# Substitutions in a minibinder against a DUF5615 domain-containing protein

The target was a DUF5615 domain-containing protein from Actinomycetota.

Target sequence: MRLILDEMHAAVIAETLRDDGHDVVAVTEMPDLRGISDENLLEYGAVAERAVVTENIGDFVAIARRWVAAETPHAGLILTNPTRFNRASLAYPGVVIVALRDLLETSPITGDSWFWWL

Starting binder sequence: MIEELEKVIEDLENGKDPKKALEKFVKISSGIFKFFAENPKKYAEYKKDMKKIKELQLEIIELLAKQ

The predicted pose of the binder on its target:
Amino acid sequence: MRLILDEMHAAVIAETLRDDGHDVVAVTEMPDLRGISDENLLEYGAVAERAVVTENIGDFVAIARRWVAAETPHAGLILTNPTRFNRASLAYPGVVIVALRDLLETSPITGDSWFWWL
Amino acid sequence: MIEELEKVIEDLENGKDPKKALEKFVKISSGIFKFFAENPKKYAEYKKDMKKIKELQLEIIELLAKQ
Repeated sequence: MRLILDEMHAAVIAETLRDDGHDVVAVTEMPDLRGISDENLLEYGAVAERAVVTENIGDFVAIARRWVAAETPHAGLILTNPTRFNRASLAYPGVVIVALRDLLETSPITGDSWFWWL
Repeated sequence: MIEELEKVIEDLENGKDPKKALEKFVKISSGIFKFFAENPKKYAEYKKDMKKIKELQLEIIELLAKQ
């Protein structure tokens, strides 16, 4: 399973998961994706075969509803609960790293256009 | 699959324990992924059900986000 983190998530999350041997990148590491819209990021993930990781639940759910209705495939969407994974907390980004590592190592996620809530 | 997800929605709408509803959601979703990992030929056969499943998953996510 291959991931791309949206601009809200710290690049160190991707760096740490890559050190573990997982294929994870962050928008903040990719100058070509600077300023990318939420929908264009989901489209990029669909082409690059990377699930999008985001805390922007409302915007991505609205996009995902339209994509499901239109039967437009994507490579997956992982929604991180900002109450559980608060970016202002001293536990951030560690709690996100642990949760994503567990998902990457234990979940048999397969198929297209899947959703996951952390 | 579908009936189980509809039960999660009912539980959340009735104000039941959202942590327990989340646990059910994760378990059901993992079971769906495992089924199609083990039976890839069936994905096309269940295409209409998969659309409904995705719609229910998005509804659950919206309900959980309101907690």

All structures and binding outcomes here were computational predictions, and none was measured.

## 1. Val26→Arg/Ala37→Asn/Lys54→Arg/Glu59→Asp

In the starting binder, Val26 lay against target Trp116, Ala37 against Thr110, and Glu59 grazed Arg65. Lys54 contacted target Val68, Ser113 and Phe115 and paired with Asp112.

With these substitutions, the binder was predicted to bind better, and the mutant became the working design. Arg26 added hydrogen bonds to the target backbone at Trp117 and Leu118, despite the nearby positive Arg84. Arg54 added one to the backbone of target Ser113, and Asp59 formed a salt bridge with target Arg65. Any of these could have helped.

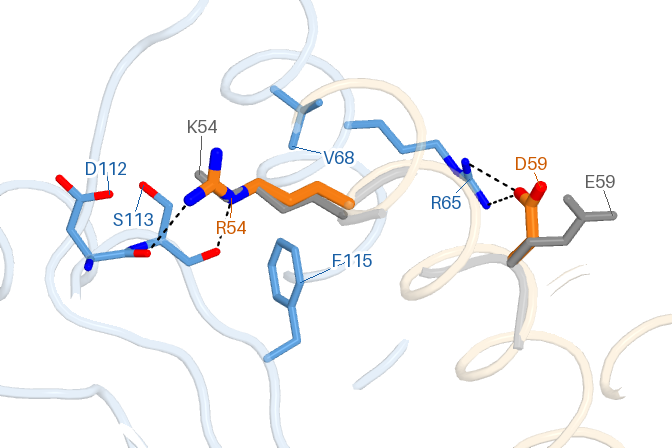
Lys54→Arg/Glu59→Asp beside target Arg65, Asp112 and Ser113, with old side chains gray, new ones orange and target residues blue. Dashes in these pictures mark polar contacts in a single prediction; the discussion ignores those that don't recur across predictions.

## 2. Phe33→Gln

Binder Phe33, on the second helix, rested against Ile109 and Trp114 in a target loop.

Predicted affinity rose sharply, and Gln33 entered the working design. It kept both contacts and added hydrogen bonds to the target backbone at Thr110 and Asp112, while binder Ser30 and Asn37 also bonded to the loop's backbone. The amide probably satisfied exposed polar groups that a phenyl ring could only cover.

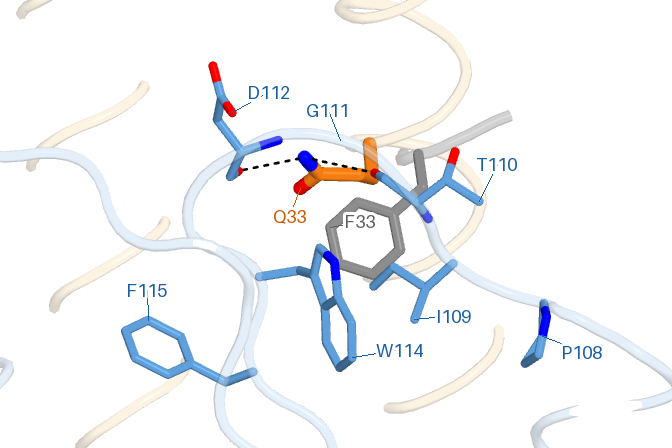
Phe33→Gln beside target Ile109, Thr110, Asp112 and Trp114.

## 3. Ser29→Ala/Ser30→Leu/Lys51→Arg/Arg54→Ala

Binder Ser29 brushed target Ile109, and Ser30 bonded to the Pro108 backbone. On the third helix, Lys51 engaged target Val68, Ala69 and Glu71, while Arg54 reached Val68, Asp112, Ser113 and Phe115.

There was reason to expect weaker binding than with the working design. Ala29 and Leu30 met target Trp116, but Arg51 retained only Glu71 and Ala54 only Val68. The lost packing and backbone bonds probably outweighed the additions.

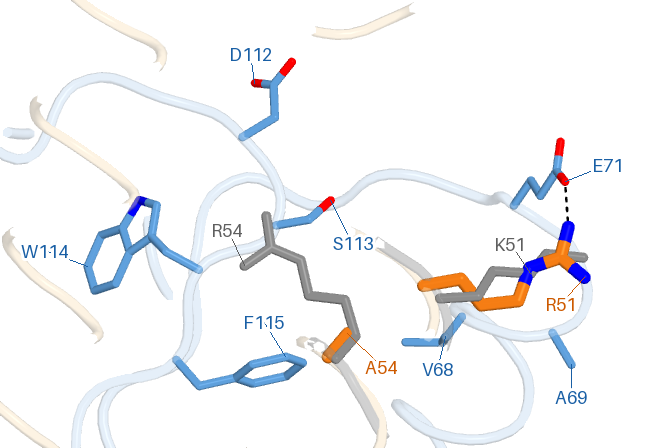
Arg54→Ala/Lys51→Arg beside target Val68, Glu71, Asp112 and Phe115.

## 4. Arg26→Ala/Ser29→Met/Lys51→Leu/Glu62→Gln

Binder Arg26 held the target's C-terminal residues, and Ser29 sat near Ile109. Lys51 and Glu62 formed salt bridges with target Glu71 and Arg65, respectively.

The predicted result was a large loss relative to the working design. Ala26 made no lasting contact, both salt bridges disappeared, and Gln33 lost its backbone bonds. New packing on target Trp114, including Met29's, apparently could not replace these polar contacts.

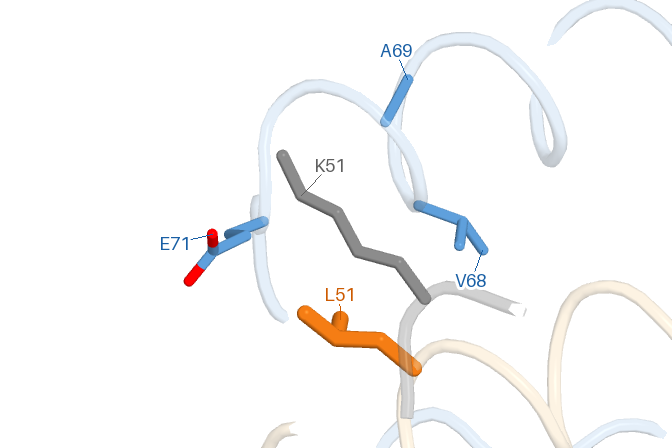
Lys51→Leu beside target Val68, Ala69 and Glu71.

## 5. Gln33→Arg/Lys51→Arg/Glu62→Ile/Ala65→Gly

Binder Gln33 bonded to the target loop, Lys51 paired with Glu71, and Glu62 with Arg65. Binder Ala65 nestled against target Ile57 and Trp117.

The mutant was predicted to associate far less readily than the working design. Arg33 traded backbone bonds for a salt bridge with target Asp112, and Arg51 kept only its charge pairing. Ile62 lost its salt bridge, and Gly65 scarcely reached target Trp117. The damage may have been spread across several sites.

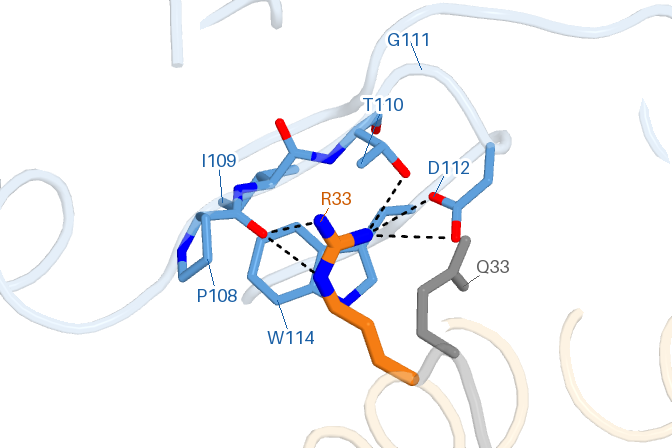
Gln33→Arg beside target Ile109, Thr110, Asp112 and Trp114.

## 6. Arg26→Lys/Ser30→Ala/Gln33→Asp/Asn37→Ala

All four binder residues hydrogen-bonded to the target backbone: Arg26 at Trp117 and Leu118, Ser30 at Pro108, Gln33 at Thr110 and Asp112, and Asn37 at Thr110.

The mutant roughly kept its predicted affinity, and the working design stood. Lys26 reproduced the arginine's contacts, but the other three positions lost their hydrogen bonds. Ala30 gained packing on target Trp116 and Arg54 on Trp114. That may have compensated, though the contacts did not fully explain the tolerance.

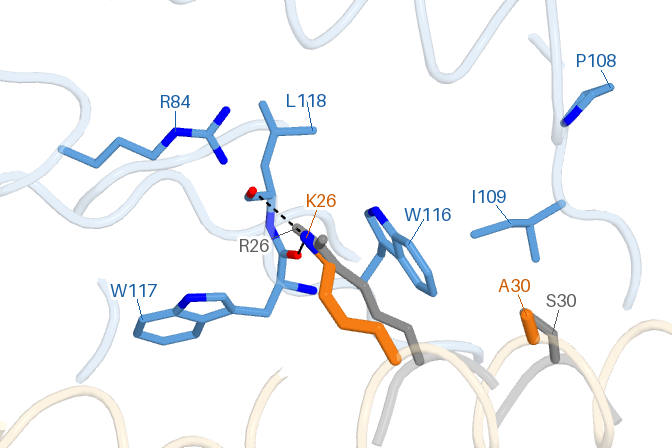
Arg26→Lys/Ser30→Ala beside target Pro108, Trp116, Trp117 and Leu118.

## 7. Arg26→Leu/Leu58→Ile/Ile61→Leu/Ala65→Leu

Binder Arg26 bonded to the target's C-terminal backbone. Leu58, Ile61 and Ala65 covered a largely hydrophobic target patch including Ile57, Val61, Leu79, Phe115 and Trp117.

So substituted, the binder was expected to bind much worse than the working design. The new third-helix residues still filled the patch, but Leu26 made no hydrogen bonds and Gln33 partly disengaged. Altered side-chain shapes may have shifted how the binder sat.

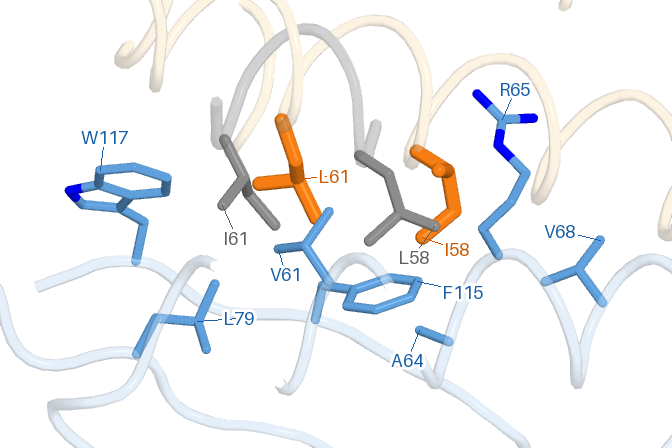
Leu58→Ile/Ile61→Leu beside target Val61, Leu79, Phe115 and Trp117.

## 8. Ala65→Arg

Binder Ala65, near the end of the third helix, touched target Ile57 and Trp117.

Predicted affinity fell steeply from that of the working design. The arginine touched the same residues without finding a charged partner, and distant Ser30 and Gln33 each lost a backbone bond. A long, charged side chain probably fitted this hydrophobic spot poorly.

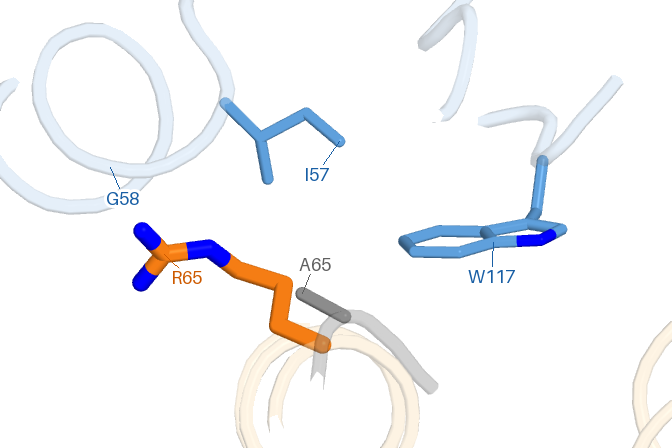
Ala65→Arg beside target Ile57, Gly58 and Trp117.

## 9. Gln33→Val

Binder Gln33 lay against target Ile109 and Trp114 and bonded to the backbone of Thr110 and Asp112.

Binding was expected to be much weaker than with the working design. Val33 retained only target Ile109. Short, branched and nonpolar, it was presumably a poor match for the loop's exposed backbone.

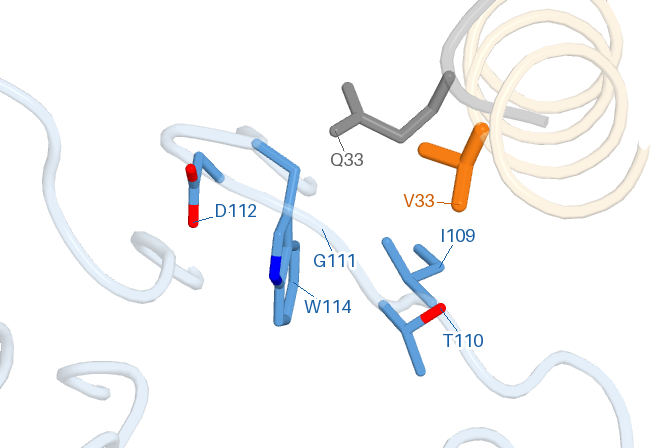
Gln33→Val beside target Ile109, Thr110, Asp112 and Trp114.

## 10. Gln33→Arg

Binder Gln33 bonded to the target loop between two other bonding residues, Ser30 and Asn37.

The computed result was a large loss against the working design. Arg33 bonded to target Thr110 and the Pro108 backbone, but gave up Ile109 and Asp112, and both neighbors lost their hydrogen bonds. Polarity alone seemed insufficient, and arginine was probably too long.

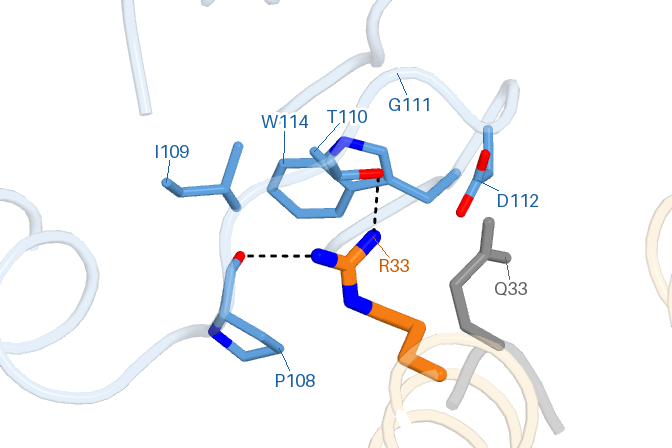
Gln33→Arg beside target Pro108, Thr110, Asp112 and Trp114.

## 11. Leu22→Phe/Arg26→Glu/Asp59→Pro/Ile61→Lys

Binder Leu22, Arg26 and Ile61 all contacted target Trp117, with Ile61 also reaching Leu79 and Phe115. Asp59 paired with target Arg65.

Modelled association was far poorer than for the working design, and the mutant could not be placed reliably on the target. Proline may have disrupted the third helix, or lysine may have put a charge into the hydrophobic patch.

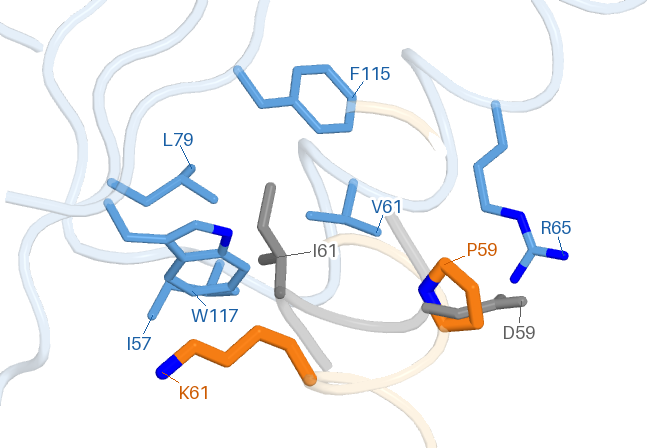
Ile61→Lys/Asp59→Pro beside target Arg65, Leu79, Phe115 and Trp117.

## 12. Arg26→Leu/Ser30→Met/Asn37→Phe/Glu62→Met

Binder Arg26, Ser30 and Asn37 bonded to the target backbone, and Glu62 paired with target Arg65.

The mutant lost predicted affinity relative to the working design. Phe37 settled against target Pro108 and Ile109, but Leu26 only skimmed Trp117, Met30 found no stable partner, and Met62 kept only Val61. The added hydrophobic bulk apparently did not repay the combined polar losses.

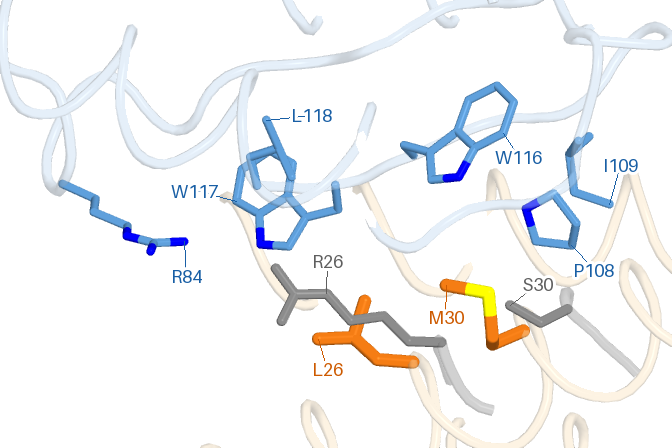
Arg26→Leu/Ser30→Met beside target Pro108, Trp116 and Trp117.

## 13. Arg54→Lys/Glu55→Gln/Glu62→Gln/Leu64→Ile

Binder Arg54 bonded to the target backbone at Asp112 and Ser113, and Glu55 grazed Arg65 and Val68. Glu62 engaged target Val61 and Arg65, while Leu64 leaned on Trp117.

With these changes, the binder was predicted to bind far worse than the working design. Lys54 paired with target Asp112 but lost the Ser113 bond, Gln62 kept only a hydrogen bond to Arg65, and Ile64 lost contact. These losses probably outweighed Gln55's packing on target Val68.

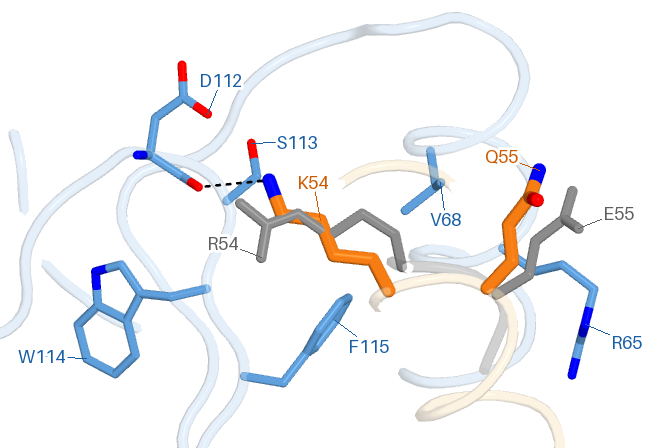
Arg54→Lys/Glu55→Gln beside target Val68, Asp112, Ser113 and Phe115.

## 14. Gln33→Pro/Glu55→Met/Glu62→Asp/Leu64→Phe

Binder Gln33 bonded to the target loop, and Glu55 lay at the interface's edge. Glu62 contacted target Val61 and Arg65, and Leu64 touched Trp117.

Predicted affinity dropped far below the working design's. Met55 gained packing, Asp62 kept the salt bridge and Phe64 still met target Trp117. Pro33, however, made no hydrogen bonds and could have bent the second helix, making it a likely but unconfirmed cause.

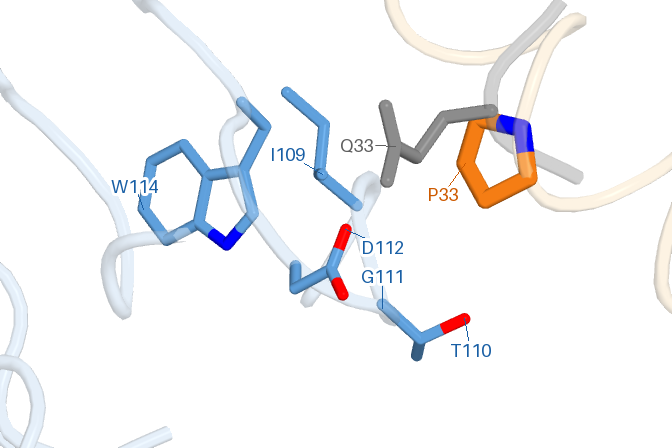
Gln33→Pro beside target Ile109, Thr110 and Asp112.

## 15. Arg26→Met/Ser29→Arg/Arg54→Lys/Asp59→Glu

Binder Arg26 and Arg54 bonded to the target backbone. Ser29 brushed target Ile109, and Asp59 paired with Arg65.

There was reason to expect much weaker binding than with the working design. No dependable bound arrangement emerged, so contacts offered no explanation. Lys54 and Glu59 had been accommodated in the starting binder, which cast some suspicion on Met26, Arg29 or the combination.

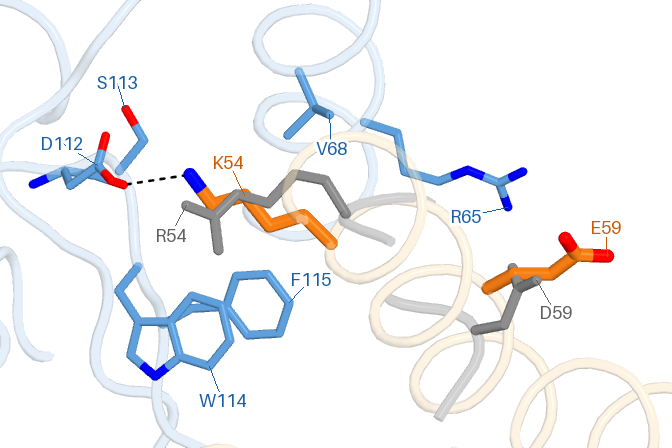
Arg54→Lys/Asp59→Glu beside target Arg65, Asp112 and Ser113.

## 16. Phe25→Trp/Lys51→Met/Arg54→Asn/Glu55→Val

Binder Phe25 skimmed target Trp117, and Glu55 skimmed Arg65 and Val68. Lys51 engaged target Val68, Ala69 and Glu71, while Arg54 bonded to the Asp112 and Ser113 backbone.

The prediction was a heavy loss relative to the working design. Trp25 packed against target Trp117, but Met51 made only glancing contacts, and Asn54 and Gln33 lacked the loop bonds. Positions 51 and 54 probably needed both length and hydrogen-bond donors.

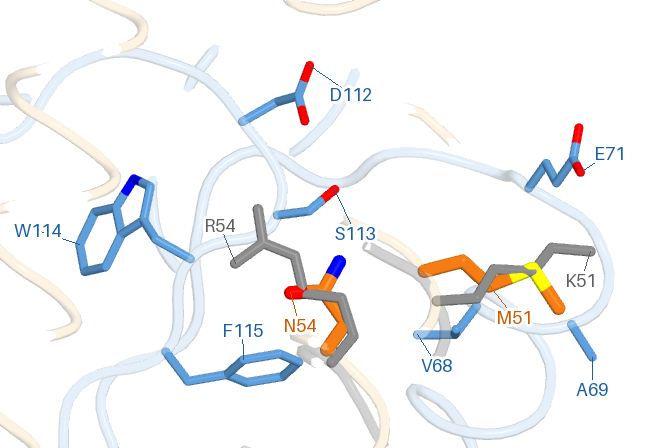
Arg54→Asn/Lys51→Met beside target Val68, Glu71, Asp112 and Phe115.

## 17. Glu10→Ser/Ser30→Ile/Phe36→Tyr/Tyr43→Lys

Binder Ser30 bonded to the backbone of target Pro108. Glu10, Phe36 and Tyr43 had no persistent target contacts.

The mutant was predicted to associate more readily and became the working design. Ile30 exchanged the hydrogen bond for packing on target Pro108 and Trp116. Lys43 only grazed target Asp112, while Ser10 and Tyr36 stayed clear. Ile30's hydrophobic fit was the most visible explanation, though it was not tested alone.

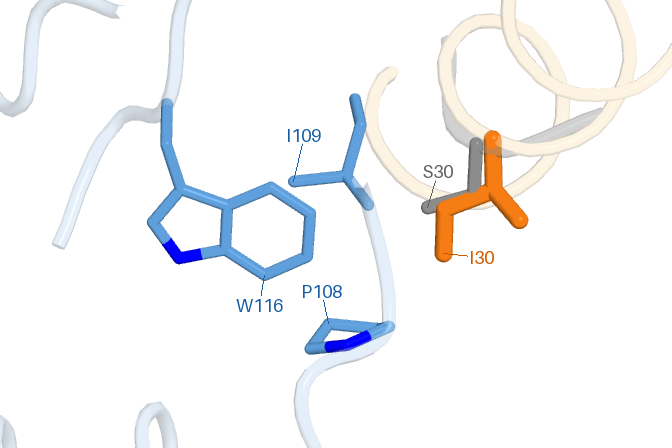
Ser30→Ile beside target Pro108, Ile109 and Trp116.

## 18. Asn37→Ala

Binder Asn37 hydrogen-bonded to both the backbone and side chain of target Thr110.

The mutant essentially kept its predicted affinity, and the working design retained Asn37. Ala37 made only faint contact with target Thr110. These peripheral bonds probably added little beyond what water could supply.

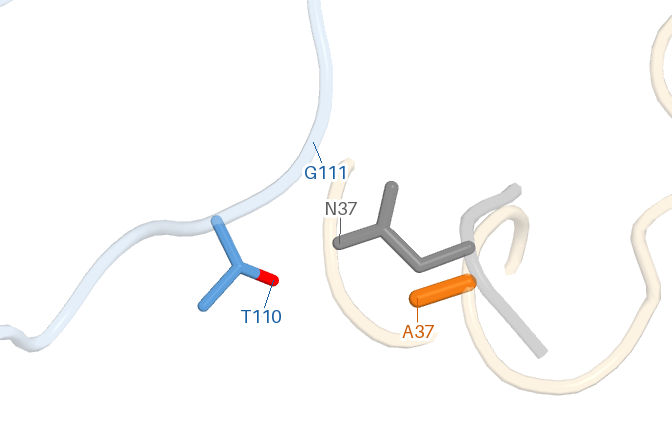
Asn37→Ala beside target Thr110 and Gly111.

## 19. Arg26→Ser/Lys43→Asn/Lys47→Ile/Asp59→Thr

Binder Arg26 engaged target Trp116 through Leu118, and Lys43 grazed Asp112. Lys47 and Asp59 formed salt bridges with target Glu71 and Arg65, respectively.

The binder was expected to bind about as well as the working design, which was kept. Ser26 still touched target Trp116, Ile47 touched Glu71, and Thr59 hydrogen-bonded to Arg65. The lost backbone bonds and salt bridges may have been dispensable, or offset by a new bond from Tyr36 to target Asp112.

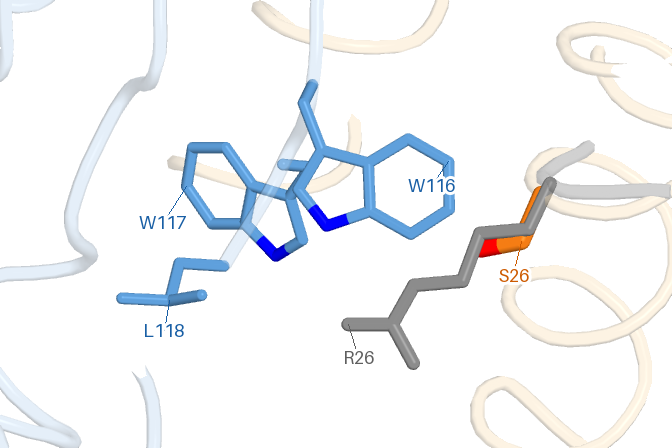
Arg26→Ser beside target Trp116, Trp117 and Leu118.

## The final design and what the target favored

The best design was mutant 17, which accumulated the substitutions of mutants 1, 2 and 17. It was predicted to bind far better than the starting binder, with a confidently modelled interface.

Final binder sequence: MIEELEKVISDLENGKDPKKALEKFRKISIGIQKFYNENPKKKAEYKKDMKKIRELQLDIIELLAKQ

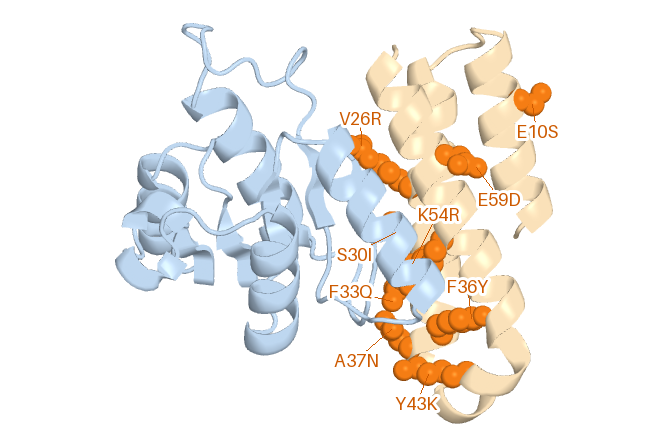
The final complex, with the target pale blue, the binder pale orange and side chains differing from the start as orange spheres.

On the binder's second helix, the predictions most clearly favored Gln33, a mid-sized polar residue that both packed against and bonded to the target loop from Ile109 to Trp114. Phenylalanine, valine and arginine were each much poorer there, while aspartate was tolerated alongside other changes. Ile30 appeared to suit target Pro108 and Trp116. Position 26 accepted arginine, lysine or serine in the combinations tried, and Asn37 was dispensable.

On the third helix, the favored designs used binder Leu58, Ile61, Leu64 and a small Ala65, joined by Leu22 from the second helix, to cover the hydrophobic patch around target Val61, Phe115 and Trp117. Long, charged side chains bordered it: Lys51 at target Glu71, Arg54 at the Asp112 and Ser113 backbone, and Glu62 at Arg65. Every mutant that replaced one of these three was predicted to bind worse, though always with other substitutions present.

The predictions argued against arginine at binder position 65 and, less directly, against helix prolines, charge within the hydrophobic patch, and trading several polar contacts for hydrophobic bulk.